# Shaping a minibinder against a Pasteurellaceae glycosyl transferase

The target is a glycosyl transferase from Pasteurellaceae, possibly a single domain of it: MDTDDICMPERFEKQVAFIEQNPETVIFGGQIAEFGQDIHDLVAYRNVPTTVEEIVRFTRLRCPFNHMTVAYQKSKVLEVGGYQDLQEDYYLWIKLIAQFKQVANLPDLLVYARVGNGMVGRRRGMAQAEAEWRLYKLKNRCQIHDPISGFGIFIMRAIPRLLPVSALKKVYGFAQKIKLKKTTDCSVVFCY

The starting design is a 63-residue minibinder: VRFIFELSRNPNDPDVLDARDDDSRSRARIRFLRKDGRLEAVLITYPSGTVWRIDAKGQRFLR

Backbone model:
């Protein structure tokens, strides 16, 4: 059974070319396609917006970068506190976008992810709803959204965290039967 | 598992990037392999002799 995501060699060339042509960019990522049997059988996309204005707007609702695809300026990530244990990368990206507007996503597909490769056990329960509350407070402090519309977004994000895992198993039960060991994402992140 | 590479320029060869694996602190070398001007693969080489190949079929450990 092939459990690995596929990181195309063209992504490195595209990422390096972008860095060389846009050295002021603080962080950029790209697109992910999901495939079934092989990479010629594309079944879904994880699309993120490509322009600054769209990325800032999107950040109100969802994480604006596919983490497996990012490249960033190391000094800028450290300036906002760097990666923190127990925090999602979405927290880090909110802090970056609040302080720096030199952000982008390439329109290119950089990673091909196999359908069914992910862990079905995404974080759930009250602890995860509390994490959504912390995101809401961060977005308010960073002026990503206003407190009223932001609260609506918090509710929309937090309620699914309280849904029973059995509802998710019904949707993904076939894929769980195929998975014999924990999948490992192949992620290459550049910093410059 | 995630690779985080801090990139630096290699002034002697445009098909090579010098890098540091942020997790292991080891220096890595990323080489673009081309055939007839087209990118065929990327090799990631460590001082230990460890080599990874990334191509259209995926990424695999060579040694």
């Amino acid at each position: 059974m092939d459990t690995d995501d596929i990181c195309m060699p063209e992504r490195f060339e595209k990422q390096v070319a972008f860095i060389e042509q846009n050295p002021e960019t603080v962080i950029f990522g790209g697109q992910i396609a999901e495939f079934g049997q092989d990479i010629h059988d594309l079944v879904a996309y994880r699309n993120v917006p490509t322009t600054v204005e769209e990325i800032v707007r999107f950040t109100r609702l969802r994480c604006p970068f596919n983490h497996m695809t990012v490249a960033y300026q190391k000094s800028k990530v450290l300036e906002v506190g760097g990666y923190q244990d127990l925090q999602e990368d979405y927290y880090l990206w909110i802090k970056l976008i609040a302080q720096f507007k030199q952000v982008a996503n390439l329109p290119d597909l950089l990673v091909y992810a196999r359908v069914g490769n992910g862990m079905v056990g995404r974080r759930r329960g009250m602890a995860q709803a509390e994490a959504e509350w912390r995101l809401y407070k961060l977005k308010n402090r960073c002026q990503i959204h206003d407190p009223i519309s932001g609260f609506g977004i918090f509710i929309m994000r937090a309620i699914p965290r309280l849904l029973p895992v059995s509802a998710l198993k019904k949707v993904y039960g076939f894929a769980q039967k195929i998975k014999l060991k924990k999948t490992t994402d192949c992620s290459v992140v550049f910093c410059y | 598992v995630r690779f985080i590479f801090e990139l630096s320029r290699n002034p002697n060869d445009p098909d090579v990037l010098d890098a540091r694996d942020d997790d292991s602190r080891s220096r890595a070398r990323i080489r673009f392999l081309r055939k007839d001007g087209r990118l065929e693969a990327v090799l990631i080489t460590y001082p230990s002799g460890t080599v990874w190949r990334i191509d259209a079929k995926g990424q695999r450990f060579l040694r």

The binder's first strand pairs with a target strand running from Cys186 to Tyr192. Other binder strands cover a target helix bearing Pro9, Phe12 and Glu13, while the target's Lys74 offers a positive charge nearby. All structures here, and all gains, losses and ties, are computed estimates rather than measurements.

Each variant is built on and compared with the running best, initially the starting design. Swaps always refer to binder residues.

## The paired strands and their neighbours

V1M replaces the terminal valine, which rests on target Thr184 and forms a backbone hydrogen bond with Asp185. Predicted binding is essentially unchanged, and Val1 stays. Methionine bonds through its backbone to Thr184 instead, suggesting some freedom at this end of the strand.

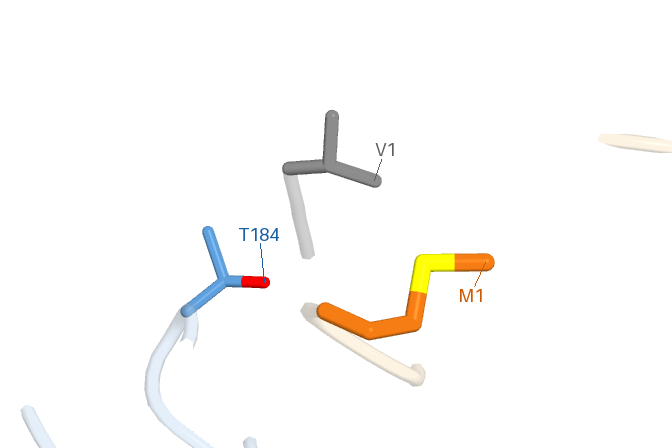
V1M beside target Thr184, with the old binder overlaid on the new pose; close-ups show old side chains in gray, new ones in orange and target residues in blue. Each close-up shows one of several predicted models, with close polar atoms joined by dashes; some don't hold up in repeat predictions, and the text doesn't count them.

F3N+L39V+Q59V alters three strands. Phe3 pairs with target Ser187 and Val189 and lies against Val188, Leu39 touches target Pro9, and Gln59 meets target Cys186. The variant ranks far lower, with no reliable placement on the target. Trading an aromatic ring for asparagine, which favors strands poorly, may undermine the pairing, though the swaps cannot be separated.

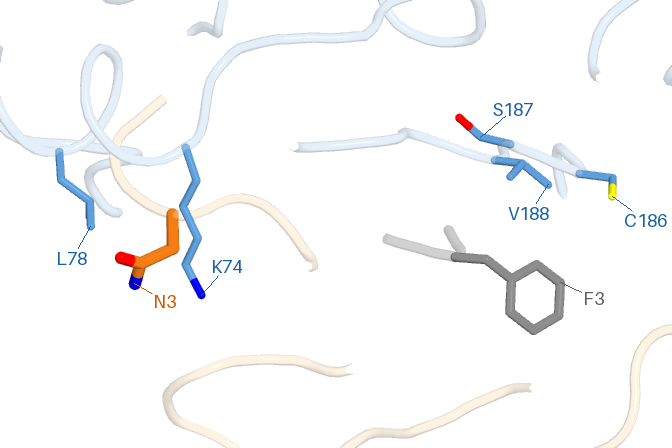
F3N overlaid on the earlier design's pose, near target Ser187 and Val188.

R2A removes a side chain that hydrogen-bonds to target His67 and touches Ser187. Predicted affinity holds level, and the swap is not kept. The binder shifts, with Ala2 making backbone bonds to target Val70 and Tyr72 while Phe3 loses its contacts with Ser187 and Val188. New contacts may simply offset old ones.

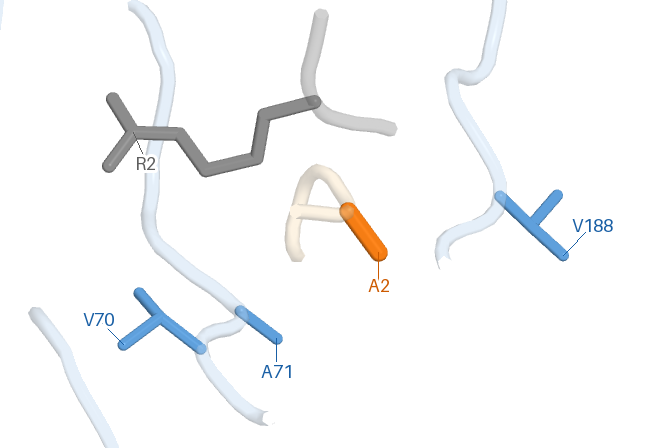
R2A near target Val70 and Ala71, with the old binder overlaid on the new pose.

L7F changes a leucine that sits against target Phe190 and pairs with the Cys191 backbone. The modelled interaction gets stronger, making this the running best. Phe7 loses the backbone bond but reaches target Val16 and Ile19 as well as Phe190. The gain plausibly comes from covering more of this hydrophobic patch between helix and strand.

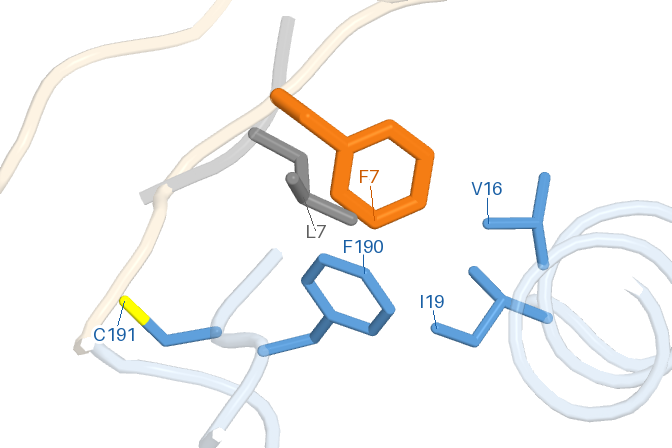
L7F among target Val16, Ile19, Phe190 and Cys191.

F5L+L39V+Q59N shortens three side chains. Phe5 pairs with the target strand and packs against Phe190, Leu39 now covers target Pro9, Glu10 and Glu13, and Gln59 touches target Cys186 and bonds to the Asp185 backbone. Predicted binding is weaker. Leu5 preserves the pairing and adds Val188, but Val39 loses Glu10 and Asn59 only grazes Asp185. The lost ring or the shorter reach at 59 could be responsible.

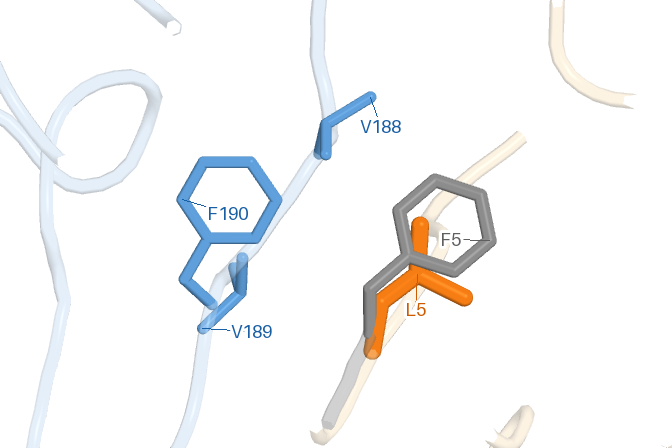
F5L against target Val188, Val189 and Phe190.

F3M+F5Y+Q59L changes the binder's two phenylalanines on target Val188 and Phe190, plus the glutamine bonded to Asp185. Predicted affinity is much lower, and no dependable bound arrangement emerges. Leucine cannot make the side-chain hydrogen bond, and tyrosine brings a hydroxyl toward a nonpolar surface; either might contribute.

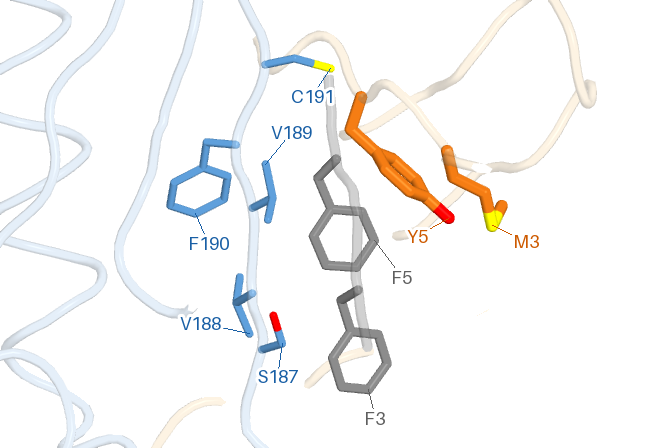
F3M+F5Y overlaid on the earlier design's pose, along target Ser187 to Cys191.

## The target helix and the flanking charges

F3Q+E6N+F32Q involves Phe3 on target Val188, Glu6 in a salt bridge with target Lys74, and Phe32 on target Phe12 and Glu13. The combination is expected to reduce affinity greatly, and its position on the target is uncertain. Three neutral amides probably cannot replace two hydrophobic rings and a charge pair.

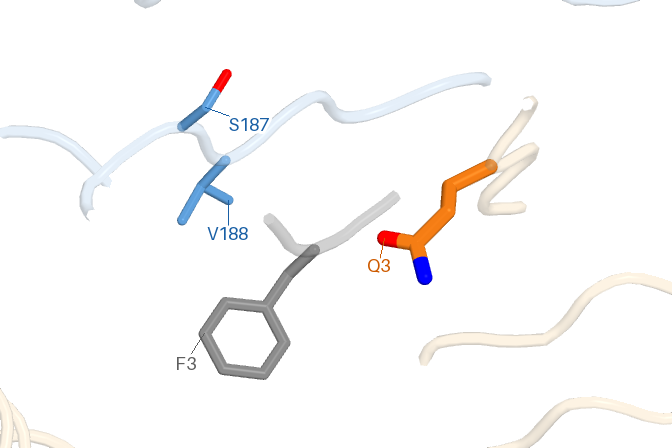
F3Q overlaid on the earlier design's pose, beside target Ser187 and Val188.

In F7S+R34L+L39I, the outgoing residues are Phe7 on the hydrophobic patch, Arg34 in a salt bridge with target Glu13, and Leu39 over target Pro9, Glu10 and Glu13. The modelled interaction gets far weaker, without a trustworthy docked structure. Serine offers little to the patch and leucine cannot complement Glu13, making these likelier causes than the conservative change at 39.

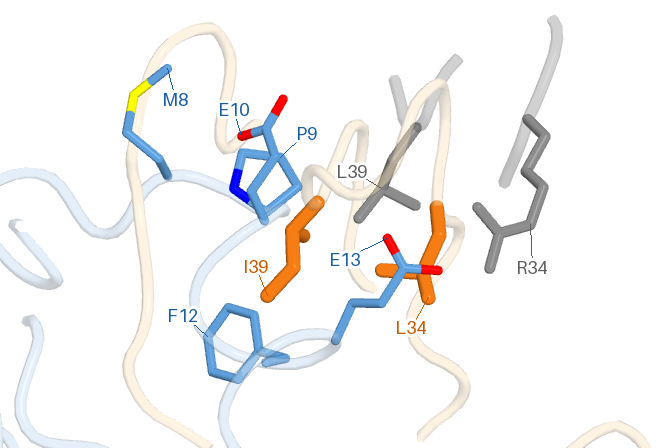
R34L+L39I overlaid on the earlier design's pose, facing target Pro9, Glu10 and Glu13.

V42T puts a hydroxyl on a side chain that contacts target Pro9 and Phe12. The variant ranks about the same, so valine remains. Thr42 hydrogen-bonds to the Pro9 backbone, which may compensate for the packing it gives up.

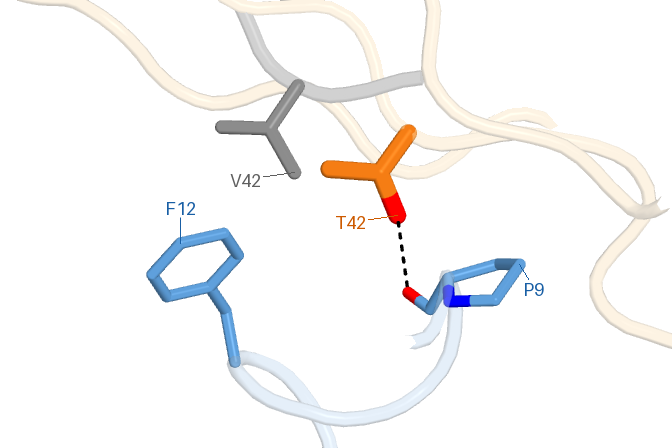
V42T next to target Pro9 and Phe12.

R2Q+E6Q+R9H replaces three charged residues: Arg2 touches target Ser187, while Glu6 and Arg9 form salt bridges with target Lys74 and Glu20, respectively. Predicted binding is much weaker. Gln2 adds Val189, Gln6 retains Cys191 and His9 hydrogen-bonds to Glu20, but both salt bridges disappear. Since position 2 tolerated alanine earlier, the lost charge pairs are the likelier explanation.

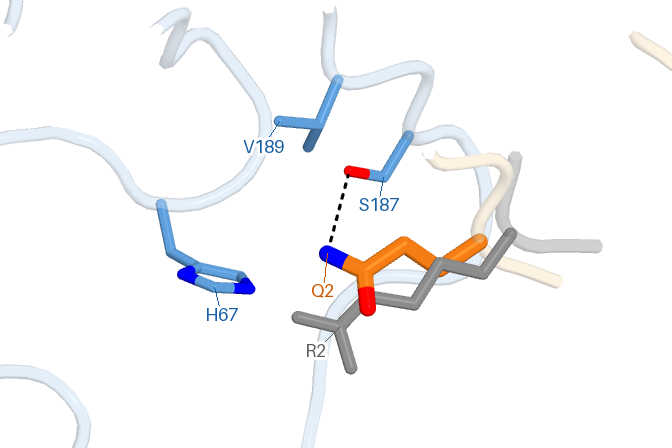
R2Q near target His67, Ser187 and Val189.

F3G+A56Q+Q59R changes Phe3 in the paired strand, Ala56 in a loop against target Met8, and Gln59 beside target Asp185 and Cys186. Predicted affinity drops sharply. Arg59 gains a salt bridge to Asp185, but Gln56 merely brushes Met8, Pro9 and Glu10, and Gly3 keeps only the backbone bond to Val189. Flexible glycine may loosen the strand, as binder Val1 also loses its bond to Asp185.

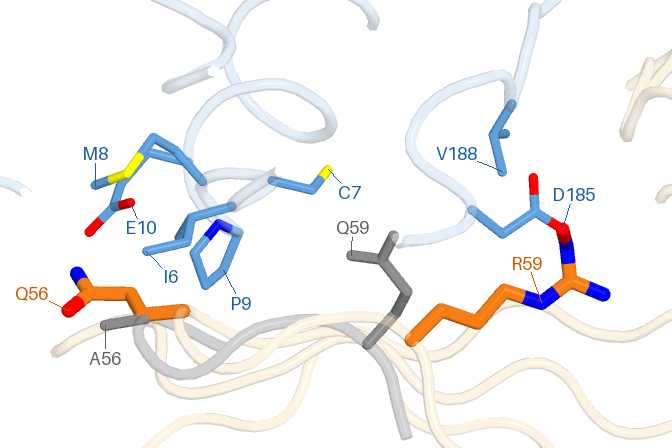
A56Q+Q59R near target Met8, Pro9, Glu10 and Asp185.

R2L+L39W replaces the arginine on target Ser187 and the leucine over target Pro9, Glu10 and Glu13. This pair ranks far lower. Leu2 adds His67, and Trp39 keeps all three neighbours while hydrogen-bonding to Glu13, so the contacts do not readily explain the result. Crowding by tryptophan is possible, since binder Val42 loses Pro9.

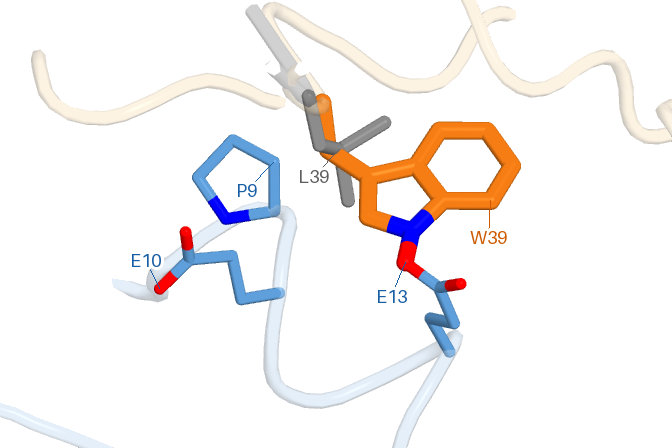
L39W over target Pro9, Glu10 and Glu13.

L39V alone trims that same leucine on the target helix. Predicted affinity is about equal, and Leu39 stays. Valine keeps Pro9 and Glu13 while losing Glu10. A smaller hydrophobic residue apparently suffices, which points to the accompanying swaps in the earlier variants containing L39V.

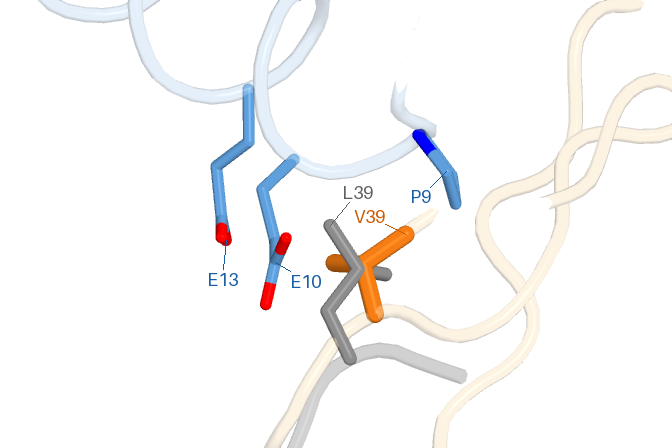
L39V facing target Pro9, Glu10 and Glu13.

## Around Lys74, Cys191 and the loops

I4Y+E6V+F32R changes Ile4 on target Val189, Glu6 at target Lys74 and Cys191, and Phe32 on target Phe12 and Glu13. Predicted binding becomes far weaker, and the binder has no convincing placement. Removing the charge opposite Lys74 while introducing one near hydrophobic Phe12 may be costly, although tyrosine's bulk could also matter.

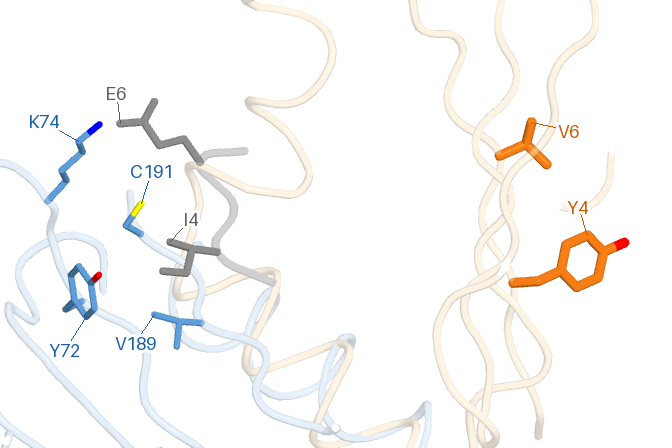
I4Y+E6V overlaid on the earlier design's pose, near target Tyr72, Lys74, Val189 and Cys191.

F7I+D22L replaces the ring on target Val16, Ile19 and Phe190, along with a loop aspartate that also forms a salt bridge to target Lys74. The pair is expected to enhance affinity and becomes the running best. Ile7 keeps Phe190 and restores the backbone bond to Cys191, while Leu22 lightly touches Cys191. Isoleucine's preference for strands may offset its shorter reach, and binder Glu6 still pairs with Lys74. Neither swap can be credited alone.

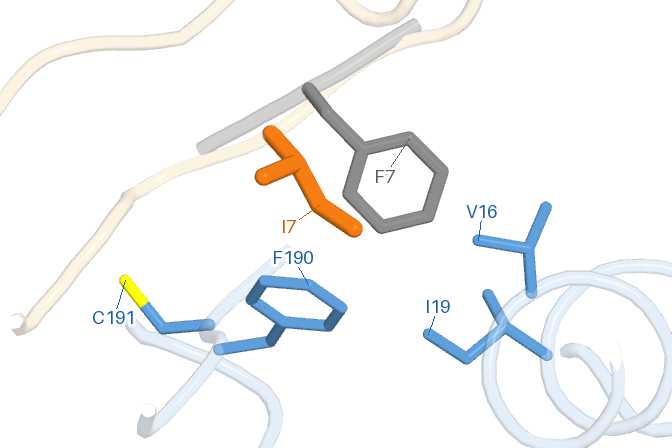
F7I among target Val16, Ile19, Phe190 and Cys191.

F32L+L39V+A56Y alters Phe32 on target Phe12 and Glu13, Leu39 now on target Pro9 and Glu13, and Ala56 on target Met8. The modelled interaction gets stronger, and all three swaps enter the running best. Tyr56 spreads across Met8, Pro9 and Glu10, hydrogen-bonding to the last, and Val39 also reaches Glu10. Leu32 keeps only Glu13, but binder Leu17 and Ile30 now contact Phe12. Tyrosine's broad coverage and the repacking are both plausible contributors.

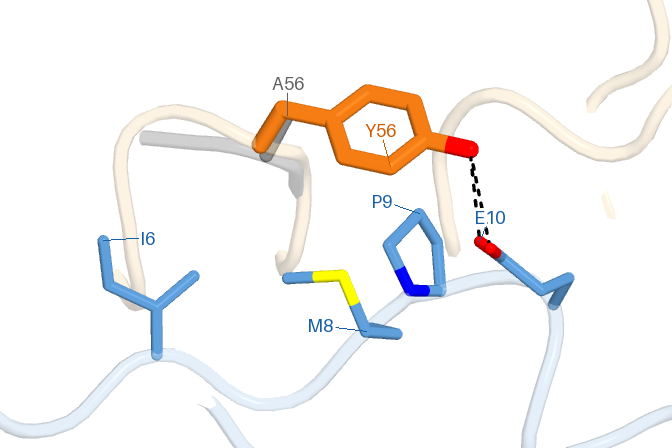
A56Y beside target Met8, Pro9 and Glu10.

R2P+E6P+Q59K changes Arg2, now barely reaching target Ser187; Glu6, paired with target Lys74; and Gln59, now bonded to the target's Asp5 backbone and touching Cys186. The variant ranks much lower. The binder sits differently, with neither proline holding a stable contact and Lys59 lying against target Asp5, Cys7, Met68 and Val111. Proline lacks a backbone amide hydrogen and fits strands poorly, so two probably disrupt the pairing.

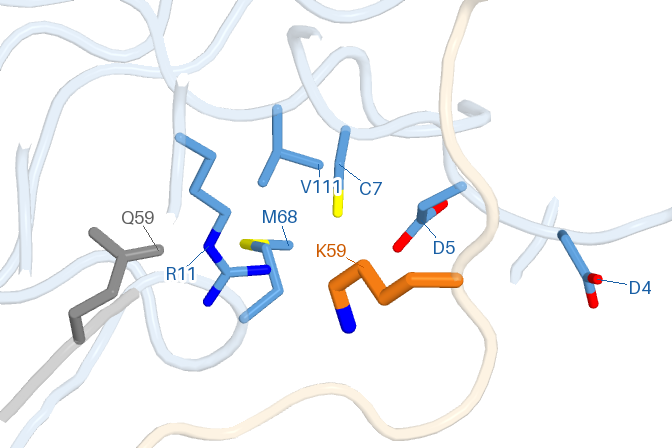
Q59K near target Asp5, Cys7, Met68 and Val111, with the old binder overlaid on the new pose.

## The whole interface

The best design overall carries L7I+D22L+F32L+L39V+A56Y, with position 7 having passed through phenylalanine. It ranks far higher than the start, and its interface is predicted with confidence.

Its sequence is: VRFIFEISRNPNDPDVLDARDLDSRSRARIRLLRKDGRVEAVLITYPSGTVWRIDYKGQRFLR

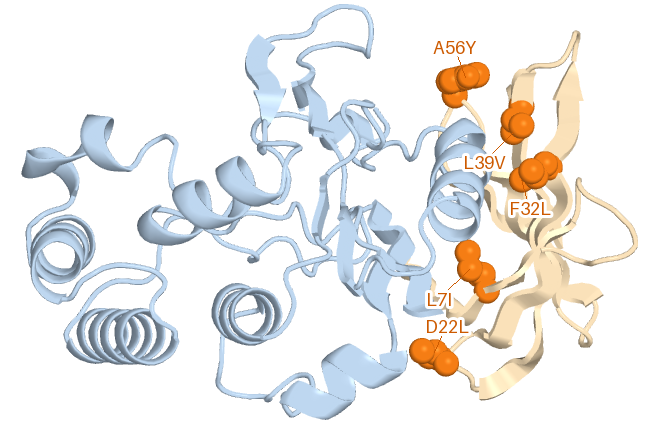
The final complex, with the target pale blue, the binder pale orange and side chains differing from the start as orange spheres.

The predictions favor an intact first strand paired with target Ser187, Val189 and Cys191, carrying hydrophobic side chains at binder positions 3, 4, 5 and 7. Phenylalanine is the best-supported choice at 3 and 5, and isoleucine or phenylalanine suits 7.

Over the target helix, they favor moderate hydrophobic residues at binder positions 17, 30, 32, 39 and 42, with tyrosine at 56 reaching Met8 through Glu10. Binder Glu6, Arg9 and Arg34 complement target Lys74, Glu20 and Glu13, while Gln59 supplies a hydrogen bond to the target backbone. The second charge pair with Lys74, from position 22, appears dispensable.

The predictions argue against glycine or proline in the paired strand, polar replacements at 3, 7 or 32, tryptophan at 39, and losing those three salt bridges. These cautions come from combined swaps, so each individual cost remains uncertain.